Q: The target is a SAP domain-containing protein from Flavobacteriaceae: MNKVYKYQTDFDQIKNICNCPQSEYFEYSEKESFRFVFSDNAHPNNFLPPAKINPKRFLSKSELERCEALGLSMYGKKSGAIDKFNDLIATFKNFKKVIGTHIAIGIIEKEDGHITDEDEITHFDMYEFKDIDLSKKFNIIEEL

The starting nanobody, numbered sequentially like the target, is: EVQLVESGGGLVQAGGSLRLSCVASGITFSKRRMAWYRQPPGNERDWVATIGRSLTLYADSVKGRFTVSRDNAKNTLYLQMNSLEPEDTATYYCWDNYHKIWGQGTLVTVSS

Predicted complex (target, then binder):
Amino acid sequence: MNKVYKYQTDFDQIKNICNCPQSEYFEYSEKESFRFVFSDNAHPNNFLPPAKINPKRFLSKSELERCEALGLSMYGKKSGAIDKFNDLIATFKNFKKVIGTHIAIGIIEKEDGHITDEDEITHFDMYEFKDIDLSKKFNIIEEL
Amino acid sequence: EVQLVESGGGLVQAGGSLRLSCVASGITFSKRRMAWYRQPPGNERDWVATIGRSLTLYADSVKGRFTVSRDNAKNTLYLQMNSLEPEDTATYYCWDNYHKIWGQGTLVTVSS
């Protein structure tokens, strides 16, 4: 109840669905996590969710889609991130320009934000709390 | 005011070992993320290792040779460095992610 999300103002605009970002979240203490980033650690998109990178793209989307686009995509295993990368390069020539050129690893903690459970390739979404800056908590380990 | 002070650096021959310490003062250590970085002469700081509550992460260049640990009772972060190579020569810094502070650094020189 004392949690305020980094993008709370955006979530407050989503009025007609419950559970944005969600009322139930996956319980964790800390979690090894992988994310696509650009090699410039100061790159503005490295730790911005899609709805903050390109807000205009989401104006016509459903409230559920806009809610999900306020999360940061992460992977529980490097192999899951690589699987996703391979799928995306097979369908999108501009993938690296939009998503990233490298994989970074970090440890996220329950005090950083709420997360969803992993899917089959270990993808999950992370919803940062207010005043959290993840950019110095992840370190590049591999060029894609 | 939080201060981090590194020690344990020095001159060592290739293949040798060193144990670095980072002592925190002004706070009690928490189980928060802390890290070791190193700055080779004339270069930028490079990530070495991160320690969380139970997880540890290592840069590929040190994996298998270095071990990060901490002793909360002594308010101290450690870096055990084995099988040292000349390329490990650098000033080593500890980093407290929560307070966003660096230590002053300790120099490690590895000679052939």
């Amino acid at each position: 109840m004392n949690k305020v999300y980094k993008y709370q103002t955006d979530f407050d605009q989503i009025k007609n669905i419950c559970n944005c970002p969600q009322s139930e979240y996956f319980e964790y203490s800390e979690k090894e996590s992988f994310r696509f980033v650009f090699s410039d650690n100061a790159h503005p998109n490295n730790f911005l969710p899609p709805a903050k990178i390109n807000p205009k793209r989401f104006l016509s989307k459903s409230e559920l889609e806009r809610c999900e686009a306020l999360g940061l995509s992460m992977y529980g295993k490097k192999s899951g991130a690589i699987d996703k990368f391979n799928d995306l390069i097979a369908t999108f020539k501009n993938f690296k320009k939009v998503i990233g050129t490298h994989i970074a690893i970090g440890i996220i903690e329950k005090e950083d934000g709420h997360i969803t459970d992993e899917d089959e390739i270990t993808h999950f979404d992370m919803y940062e709390f207010k005043d959290i800056d993840l950019s110095k908590k992840f370190n590049i380990i591999e060029e894609l | 005011e939080v201060q981090l002070v590194e020690s344990g650096g020095g001159l060592v021959q290739a293949g040798g070992s060193l144990r670095l310490s980072c002592v925190a003062s002004g706070i009690t250590f928490s189980k928060r993320r802390m890290a070791w970085y190193r700055q080779p002469p004339g270069n930028e700081r490079d990530w070495v290792a991160t320690i969380g509550r139970s997880l540890t992460l290592y840069a590929d260049s040190v994996k298998g040779r270095f071990t990060v640990s901490r002793d909360n009772a002594k308010n101290t972060l450690y870096l055990q460095m084995n099988s040292l190579e000349p390329e490990d020569t650098a000033t080593y810094y500890c980093w407290d992610n929560y307070h966003k502070i660096w230590g002053q650094g300790t120099l490690v020189t590895v000679s052939s």

A: All structures and binding effects here are predictions from modelled interfaces, not measurements.

Q: What does Lys31Ser/Thr50Ile/Leu57His do to the binder?

A: In CDR2, Leu57 rests on target Glu32, Ile105, Gly106 and Ile107, and Thr50 grazes target Ile107 and Asn139; CDR1's Lys31 has no steady partner. The design is expected to be a weaker binder, with no reliable pose. Histidine may suit the isoleucines poorly, but no swap is isolated.

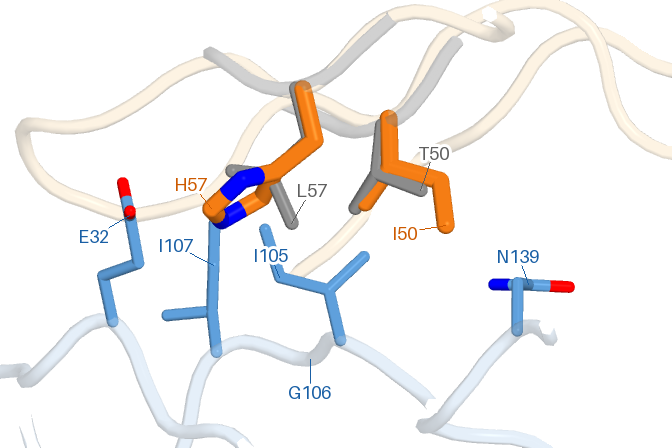
Leu57His and Thr50Ile, old side chains gray and new orange, appear with target Glu32, Ile105, Ile107 and Asn139 in blue. Here and below, any dashes link polar atoms that lie close in one sampled model; the text counts only contacts that most of the models share.

Q: What about Leu55Val in CDR2?

A: Leu55 lies against target Glu30, Lys31, Glu32 and Ile107, its backbone hydrogen-bonding to Glu30. Valine is predicted to impair binding. No dependable pose emerges; perhaps the shorter side chain cannot span this patch.

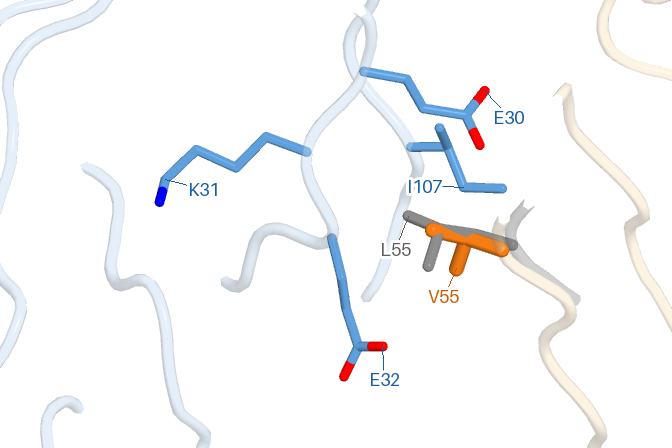
Leu55Val is shown with target Glu30, Lys31, Glu32 and Ile107.

Q: And Arg33Ile/Ser54Lys?

A: CDR1's Arg33 contacts target Ile107 and salt-bridges Glu109 and Asp112, but sits near the target's positive Lys137. CDR2's Ser54 hydrogen-bonds to target Glu30. The pair is predicted to improve binding greatly and becomes the template. Ile33 meets target Ile107 and Lys137, while Lys54 keeps only the backbone bond. Trading repulsion for nonpolar contact may outweigh the lost bridges.

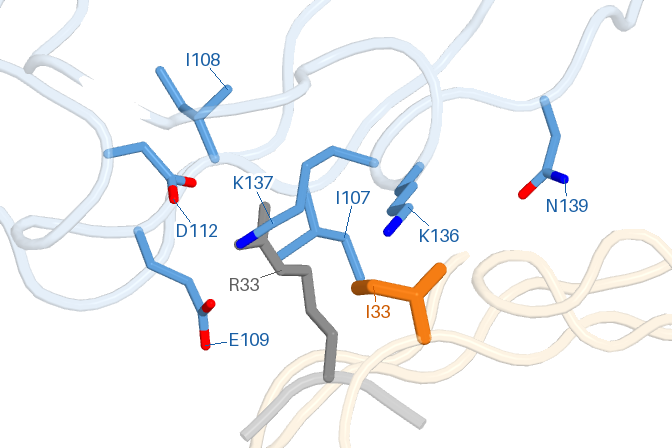
Arg33Ile is shown with target Ile107, Glu109, Asp112 and Lys137.

Q: How does Tyr98Thr in CDR3 fare?

A: Tyr98 leans on target Lys136. A much weaker binder is expected, with no convincing placement. Threonine probably cannot cover the lysine's hydrocarbon stem as the ring does.

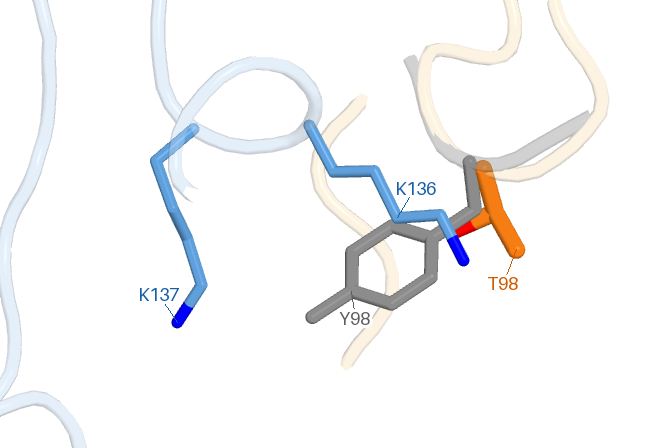
Tyr98Thr appears with target Lys136 and Lys137.

Q: What happens with Thr50Leu?

A: The template's Thr50 hydrogen-bonds to target Asn139. This swap is predicted to impair binding severely. Leucine reaches target Ile107 but lacks a hydroxyl, suggesting that a small polar residue fits better.

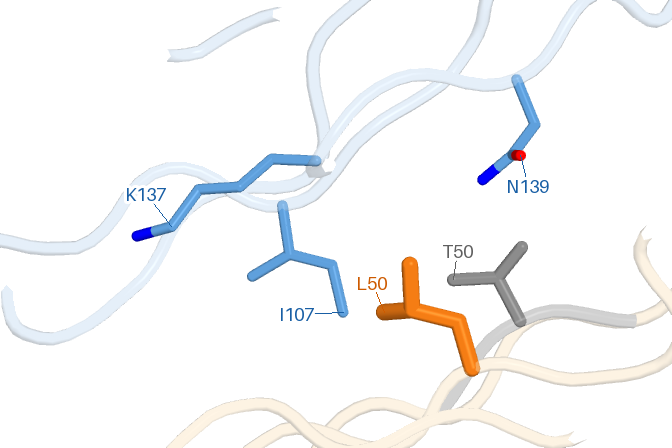
Thr50Leu is drawn with target Ile107, Lys137 and Asn139.

Q: And Leu57Met?

A: Leu57 sits against target Glu32, Ile105 and Ile107. Methionine is expected to make a far weaker binder. The pose is uncertain, but a flexible chain may fit less snugly than branched leucine.

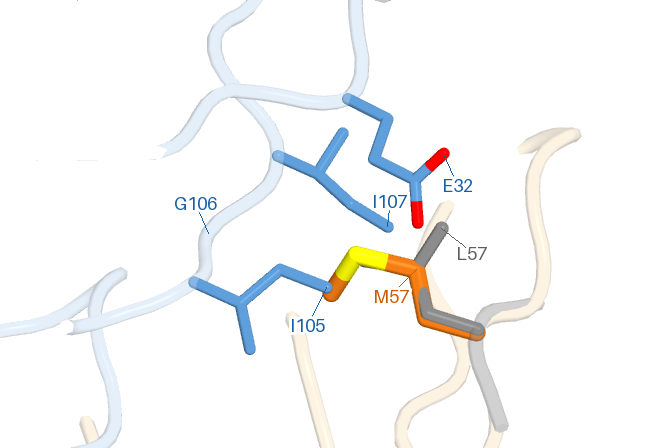
Leu57Met appears with target Glu32, Ile105 and Ile107.

Q: What about Leu57Tyr?

A: It replaces the same leucine and is predicted to impair binding sharply. The binder shifts: Tyr57 meets target Ile141, and Ile33 leaves target Ile107 and Lys137 for Asn139. The ring may be too bulky for the original site.

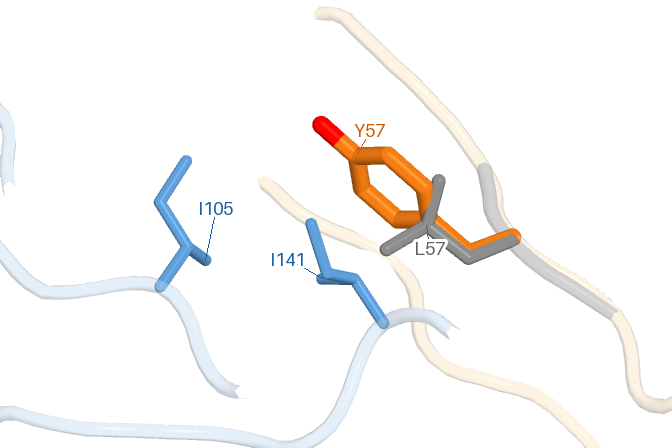
Leu57Tyr is shown with target Ile105 and Ile141.

Q: What comes of Arg53Lys/Lys54Ser in CDR2?

A: Both backbones bond to target Glu30, and Arg53 salt-bridges target Glu109 and Glu111. Predicted binding is about unchanged, so the template stays. Lys53 keeps the Glu109 bridge and Ser54 adds a bond to Glu30; gains and losses may cancel.

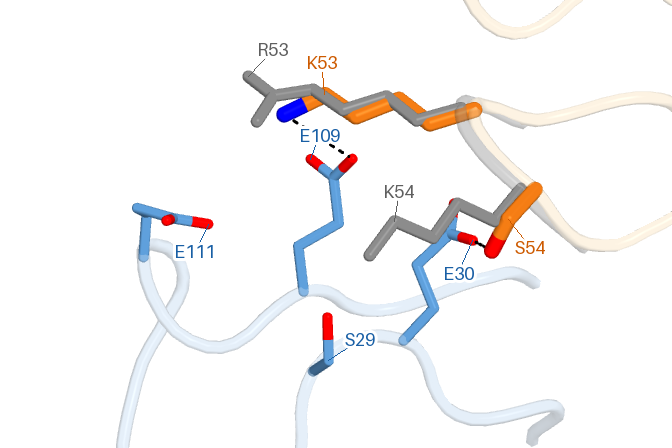
Arg53Lys/Lys54Ser appears with target Ser29, Glu30, Glu109 and Glu111.

Q: And Arg53Lys alone?

A: Replacing that doubly bridged arginine is predicted to improve binding, and this becomes the template. Lys53 lies against target Glu30 and keeps its backbone bond, but shows neither bridge, so contacts don't explain the gain. Comparison with the previous design favors lysine over serine at binder position 54.

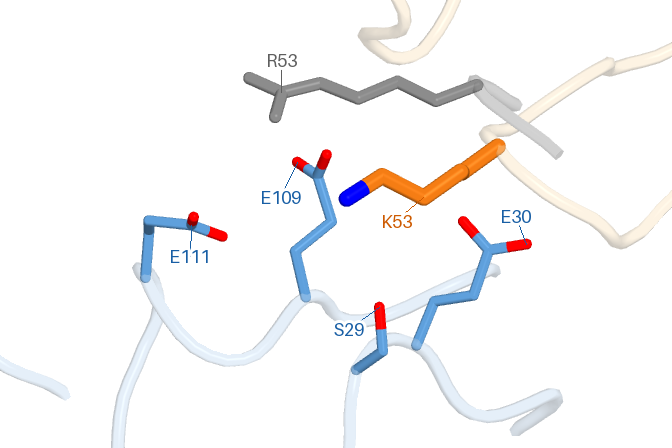
Arg53Lys is drawn with target Ser29, Glu30, Glu109 and Glu111.

Q: How about Arg32Tyr/Gly52Ser/Asn97Asp, one swap per CDR?

A: Arg32 salt-bridges target Glu109 near Lys137, Gly52 brushes target Glu30 and Ile107, and Asn97 touches target Lys137. The design is expected to be a much weaker binder. Tyr32 finds no steady partner, Asp97 makes little contact, and Ser52 engages target Glu30 and Ile107. The pose shifts and binder Leu55 loses its backbone bond, possibly through crowding by serine, though any swap could contribute.

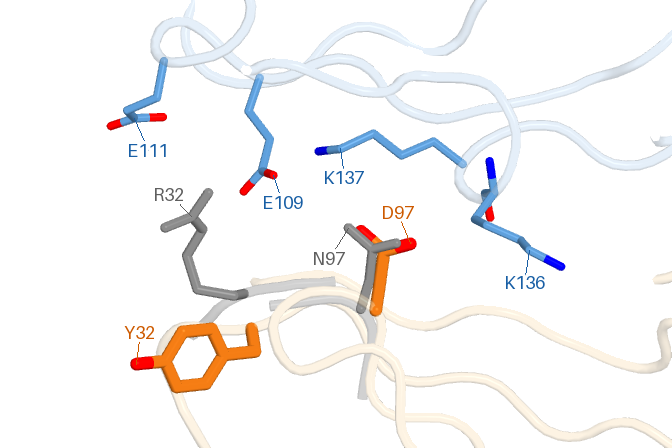
Arg32Tyr and Asn97Asp appear with target Glu109, Glu111, Lys136 and Lys137.

Q: What does Arg32Asn/Ile33Lys/Lys100Arg do?

A: Arg32 pairs with target Glu109, Ile33 touches target Ile107 and Glu109, and CDR3's Lys100 has no lasting contact. The combination is predicted to impair binding heavily, leaving no trustworthy pose. Lys33 might restore repulsion with target Lys137.

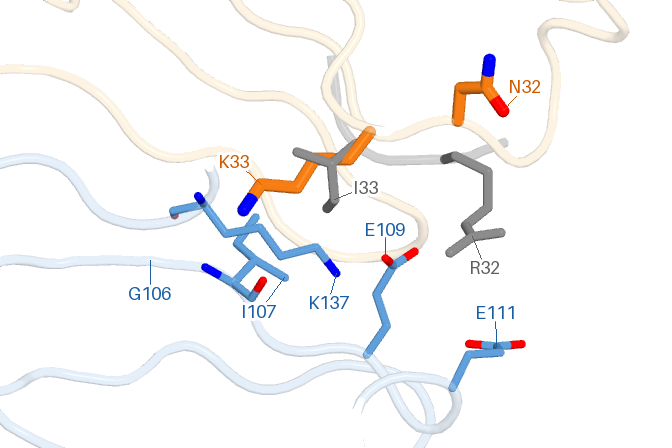
Ile33Lys and Arg32Asn are shown with target Ile107, Glu109, Glu111 and Lys137.

Q: And Lys31Asn/Arg32Asn/His99Asn?

A: Of these CDR1 and CDR3 residues, only Arg32 steadily touches the target, at Glu109 and close to Lys137. A stronger binder is expected, and it becomes the template. None of the new asparagines holds a contact, but binder Thr50 bonds to target Asn139, and Asn97 to the target's Lys136 backbone. Less positive charge near Lys137 may help, though credit cannot be divided.

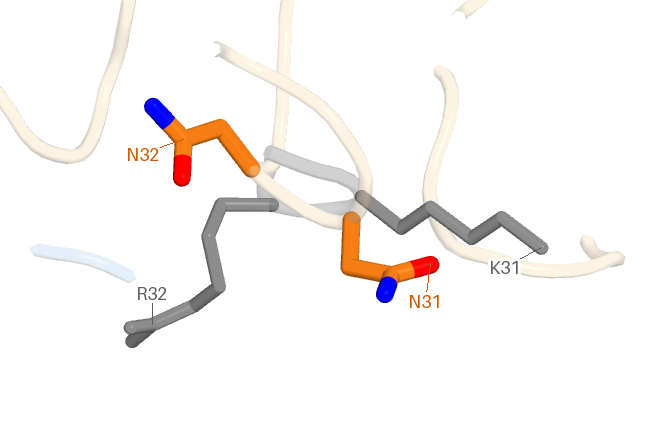
Arg32Asn and Lys31Asn are shown with no target residue close enough to draw.

Q: What about Ile33Lys by itself?

A: Ile33 now rests on target Lys137. Lysine is predicted to impair binding greatly. No pose is reliable, but repulsion between the two lysines is a plausible cause.

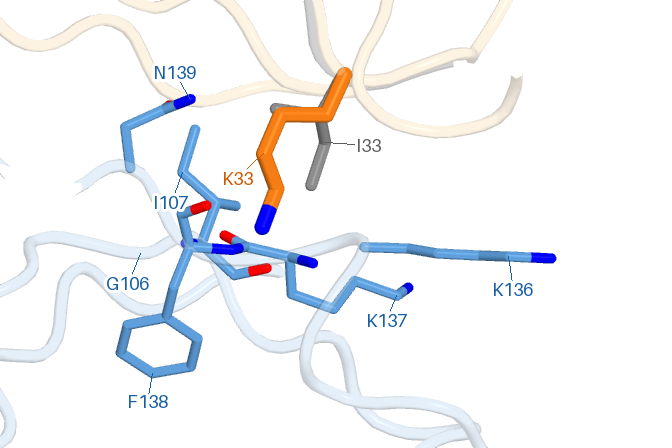
Ile33Lys appears with target Ile107, Lys136, Lys137 and Asn139.

Q: How does Thr56Ala/Tyr98Thr/Lys100Gln fare?

A: CDR2's Thr56 has no steady partner, Tyr98 touches target Lys136, and Lys100 hydrogen-bonds to target Ser135. Binding is expected to be similar, and the template stays. Ala56 remains free and Thr98 only skims Lys136, but Gln100 settles against that lysine, perhaps standing in for the ring.

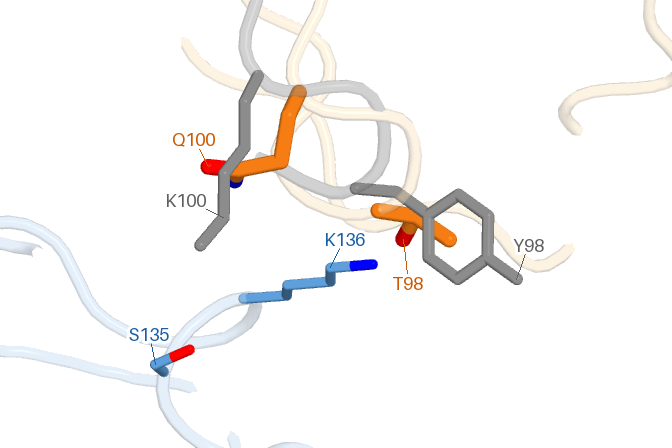
Tyr98Thr and Lys100Gln are drawn with target Ser135 and Lys136.

Q: And Tyr98Thr alone on this template?

A: Taking the ring off target Lys136 is predicted to impair binding. Thr98 holds no contact, and binder Thr50 and Asn97 lose their hydrogen bonds to the target. This suggests that the accompanying swaps compensate in the previous design.

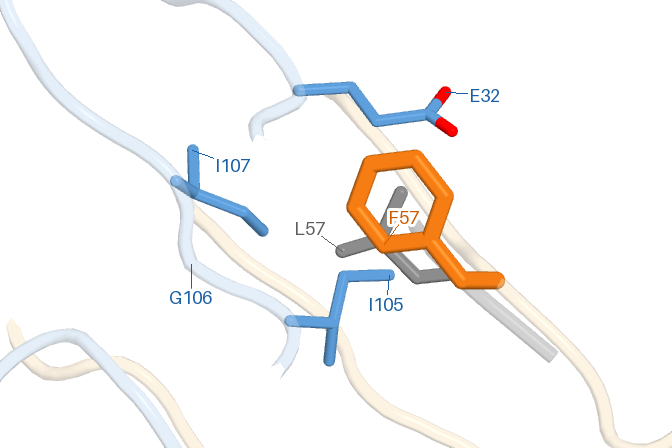
Leu57Phe is shown with target Glu32, Ile105 and Ile107.

Q: What about Ile33Val/Leu57Phe/Tyr98Trp?

A: Ile33 meets target Lys137, Leu57 target Glu32, Ile105 and Ile107, and Tyr98 target Lys136. A far weaker binder is expected. The replacements keep those partners, but framework Trp47 loses target Ile105 and Asn139. Larger rings may disturb the fit, though the contacts single out no swap.

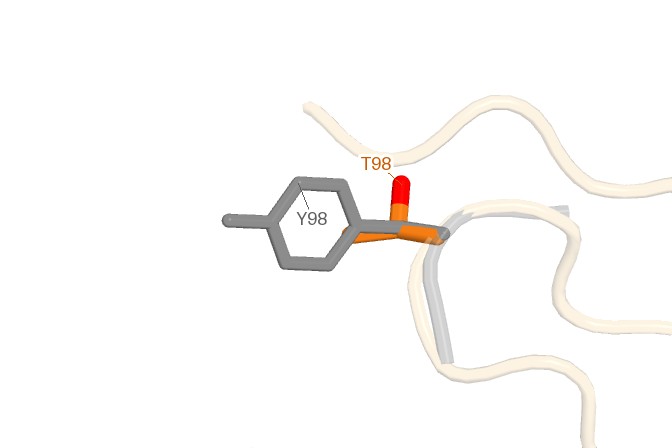
Tyr98Thr appears with no target residue close enough to draw.

Q: What happens with Lys53Glu/Asn97Asp?

A: Lys53 bonds to target Glu30 through its backbone and now salt-bridges Glu109; Asn97 bonds to target Asn139 and the Lys136 backbone. The pair is predicted to impair binding severely. Glu53 loses the bridge and faces negative Glu30. Asp97 bridges to target Lys137 but loses both bonds and nears Glu109. Repulsion from these target acids probably contributes.

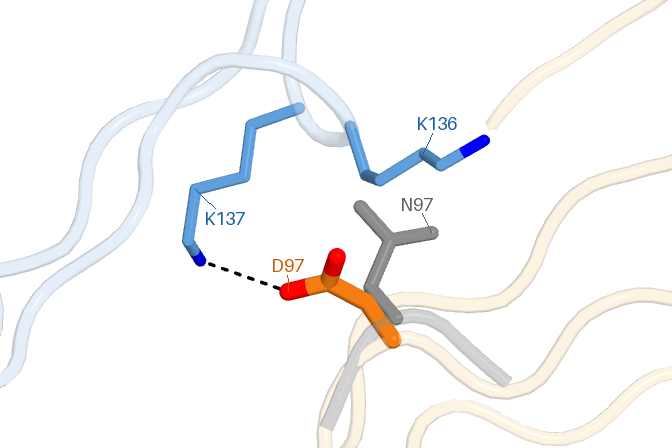
Asn97Asp is drawn with target Lys136 and Lys137.

Q: And Ile33Leu/Asn97Arg/Tyr98Ala?

A: Ile33 touches target Lys137, Asn97 target Lys136 and Asn139, and Tyr98 target Lys136. This is expected to be a much weaker binder. Leu33 moves to target Ile107, Arg97 contacts both lysines, and Ala98 has no steady partner. Losing the ring and the bonds from binder positions 50 and 97 to Asn139 may explain it.

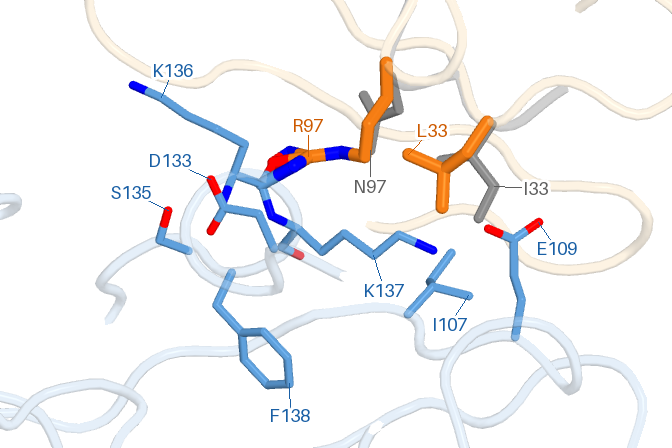
Asn97Arg and Ile33Leu appear with target Ile107, Glu109, Lys136 and Lys137.

Q: Which design is best overall?

A: The template carrying Lys31Asn/Arg32Asn/Arg33Ile/Arg53Lys/Ser54Lys/His99Asn, which is expected to be a far stronger binder than the start and has a confidently modelled interface: EVQLVESGGGLVQAGGSLRLSCVASGITFSNNIMAWYRQPPGNERDWVATIGKKLTLYADSVKGRFTVSRDNAKNTLYLQMNSLEPEDTATYYCWDNYNKIWGQGTLVTVSS

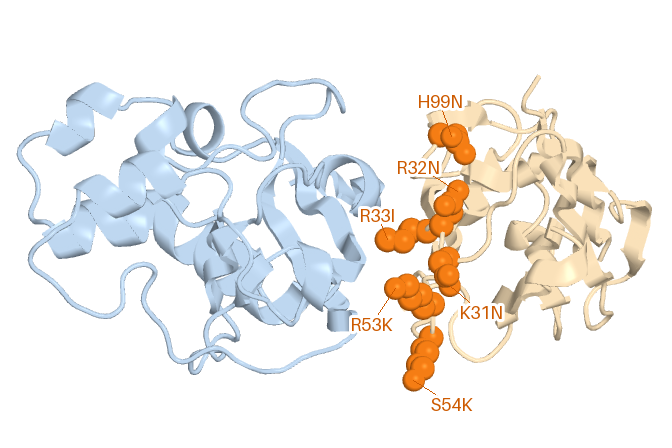
The final complex shows the target in pale blue and the binder in pale orange, with changed side chains as orange spheres.

Q: What does this target want from a binder?

A: The predictions favor a CDR2 whose backbone at positions 53 to 55 bonds to target Glu30, with lysines at 53 and 54 near that acidic area. Leu55 and Leu57 cover the patch around target Ile107, with framework Trp47 alongside on Ile105 and Ile141. They also favor binder Tyr37, Thr50 and Asn97 as hydrogen-bond partners for target Asn139, nonpolar Ile33 against target Lys137, and a side chain such as Tyr98 covering target Lys136.

On the binder, they argue against positive charge at 33, reshaping either leucine, putting leucine at 50, placing acids at both 53 and 97, and removing the ring at 98 without compensation.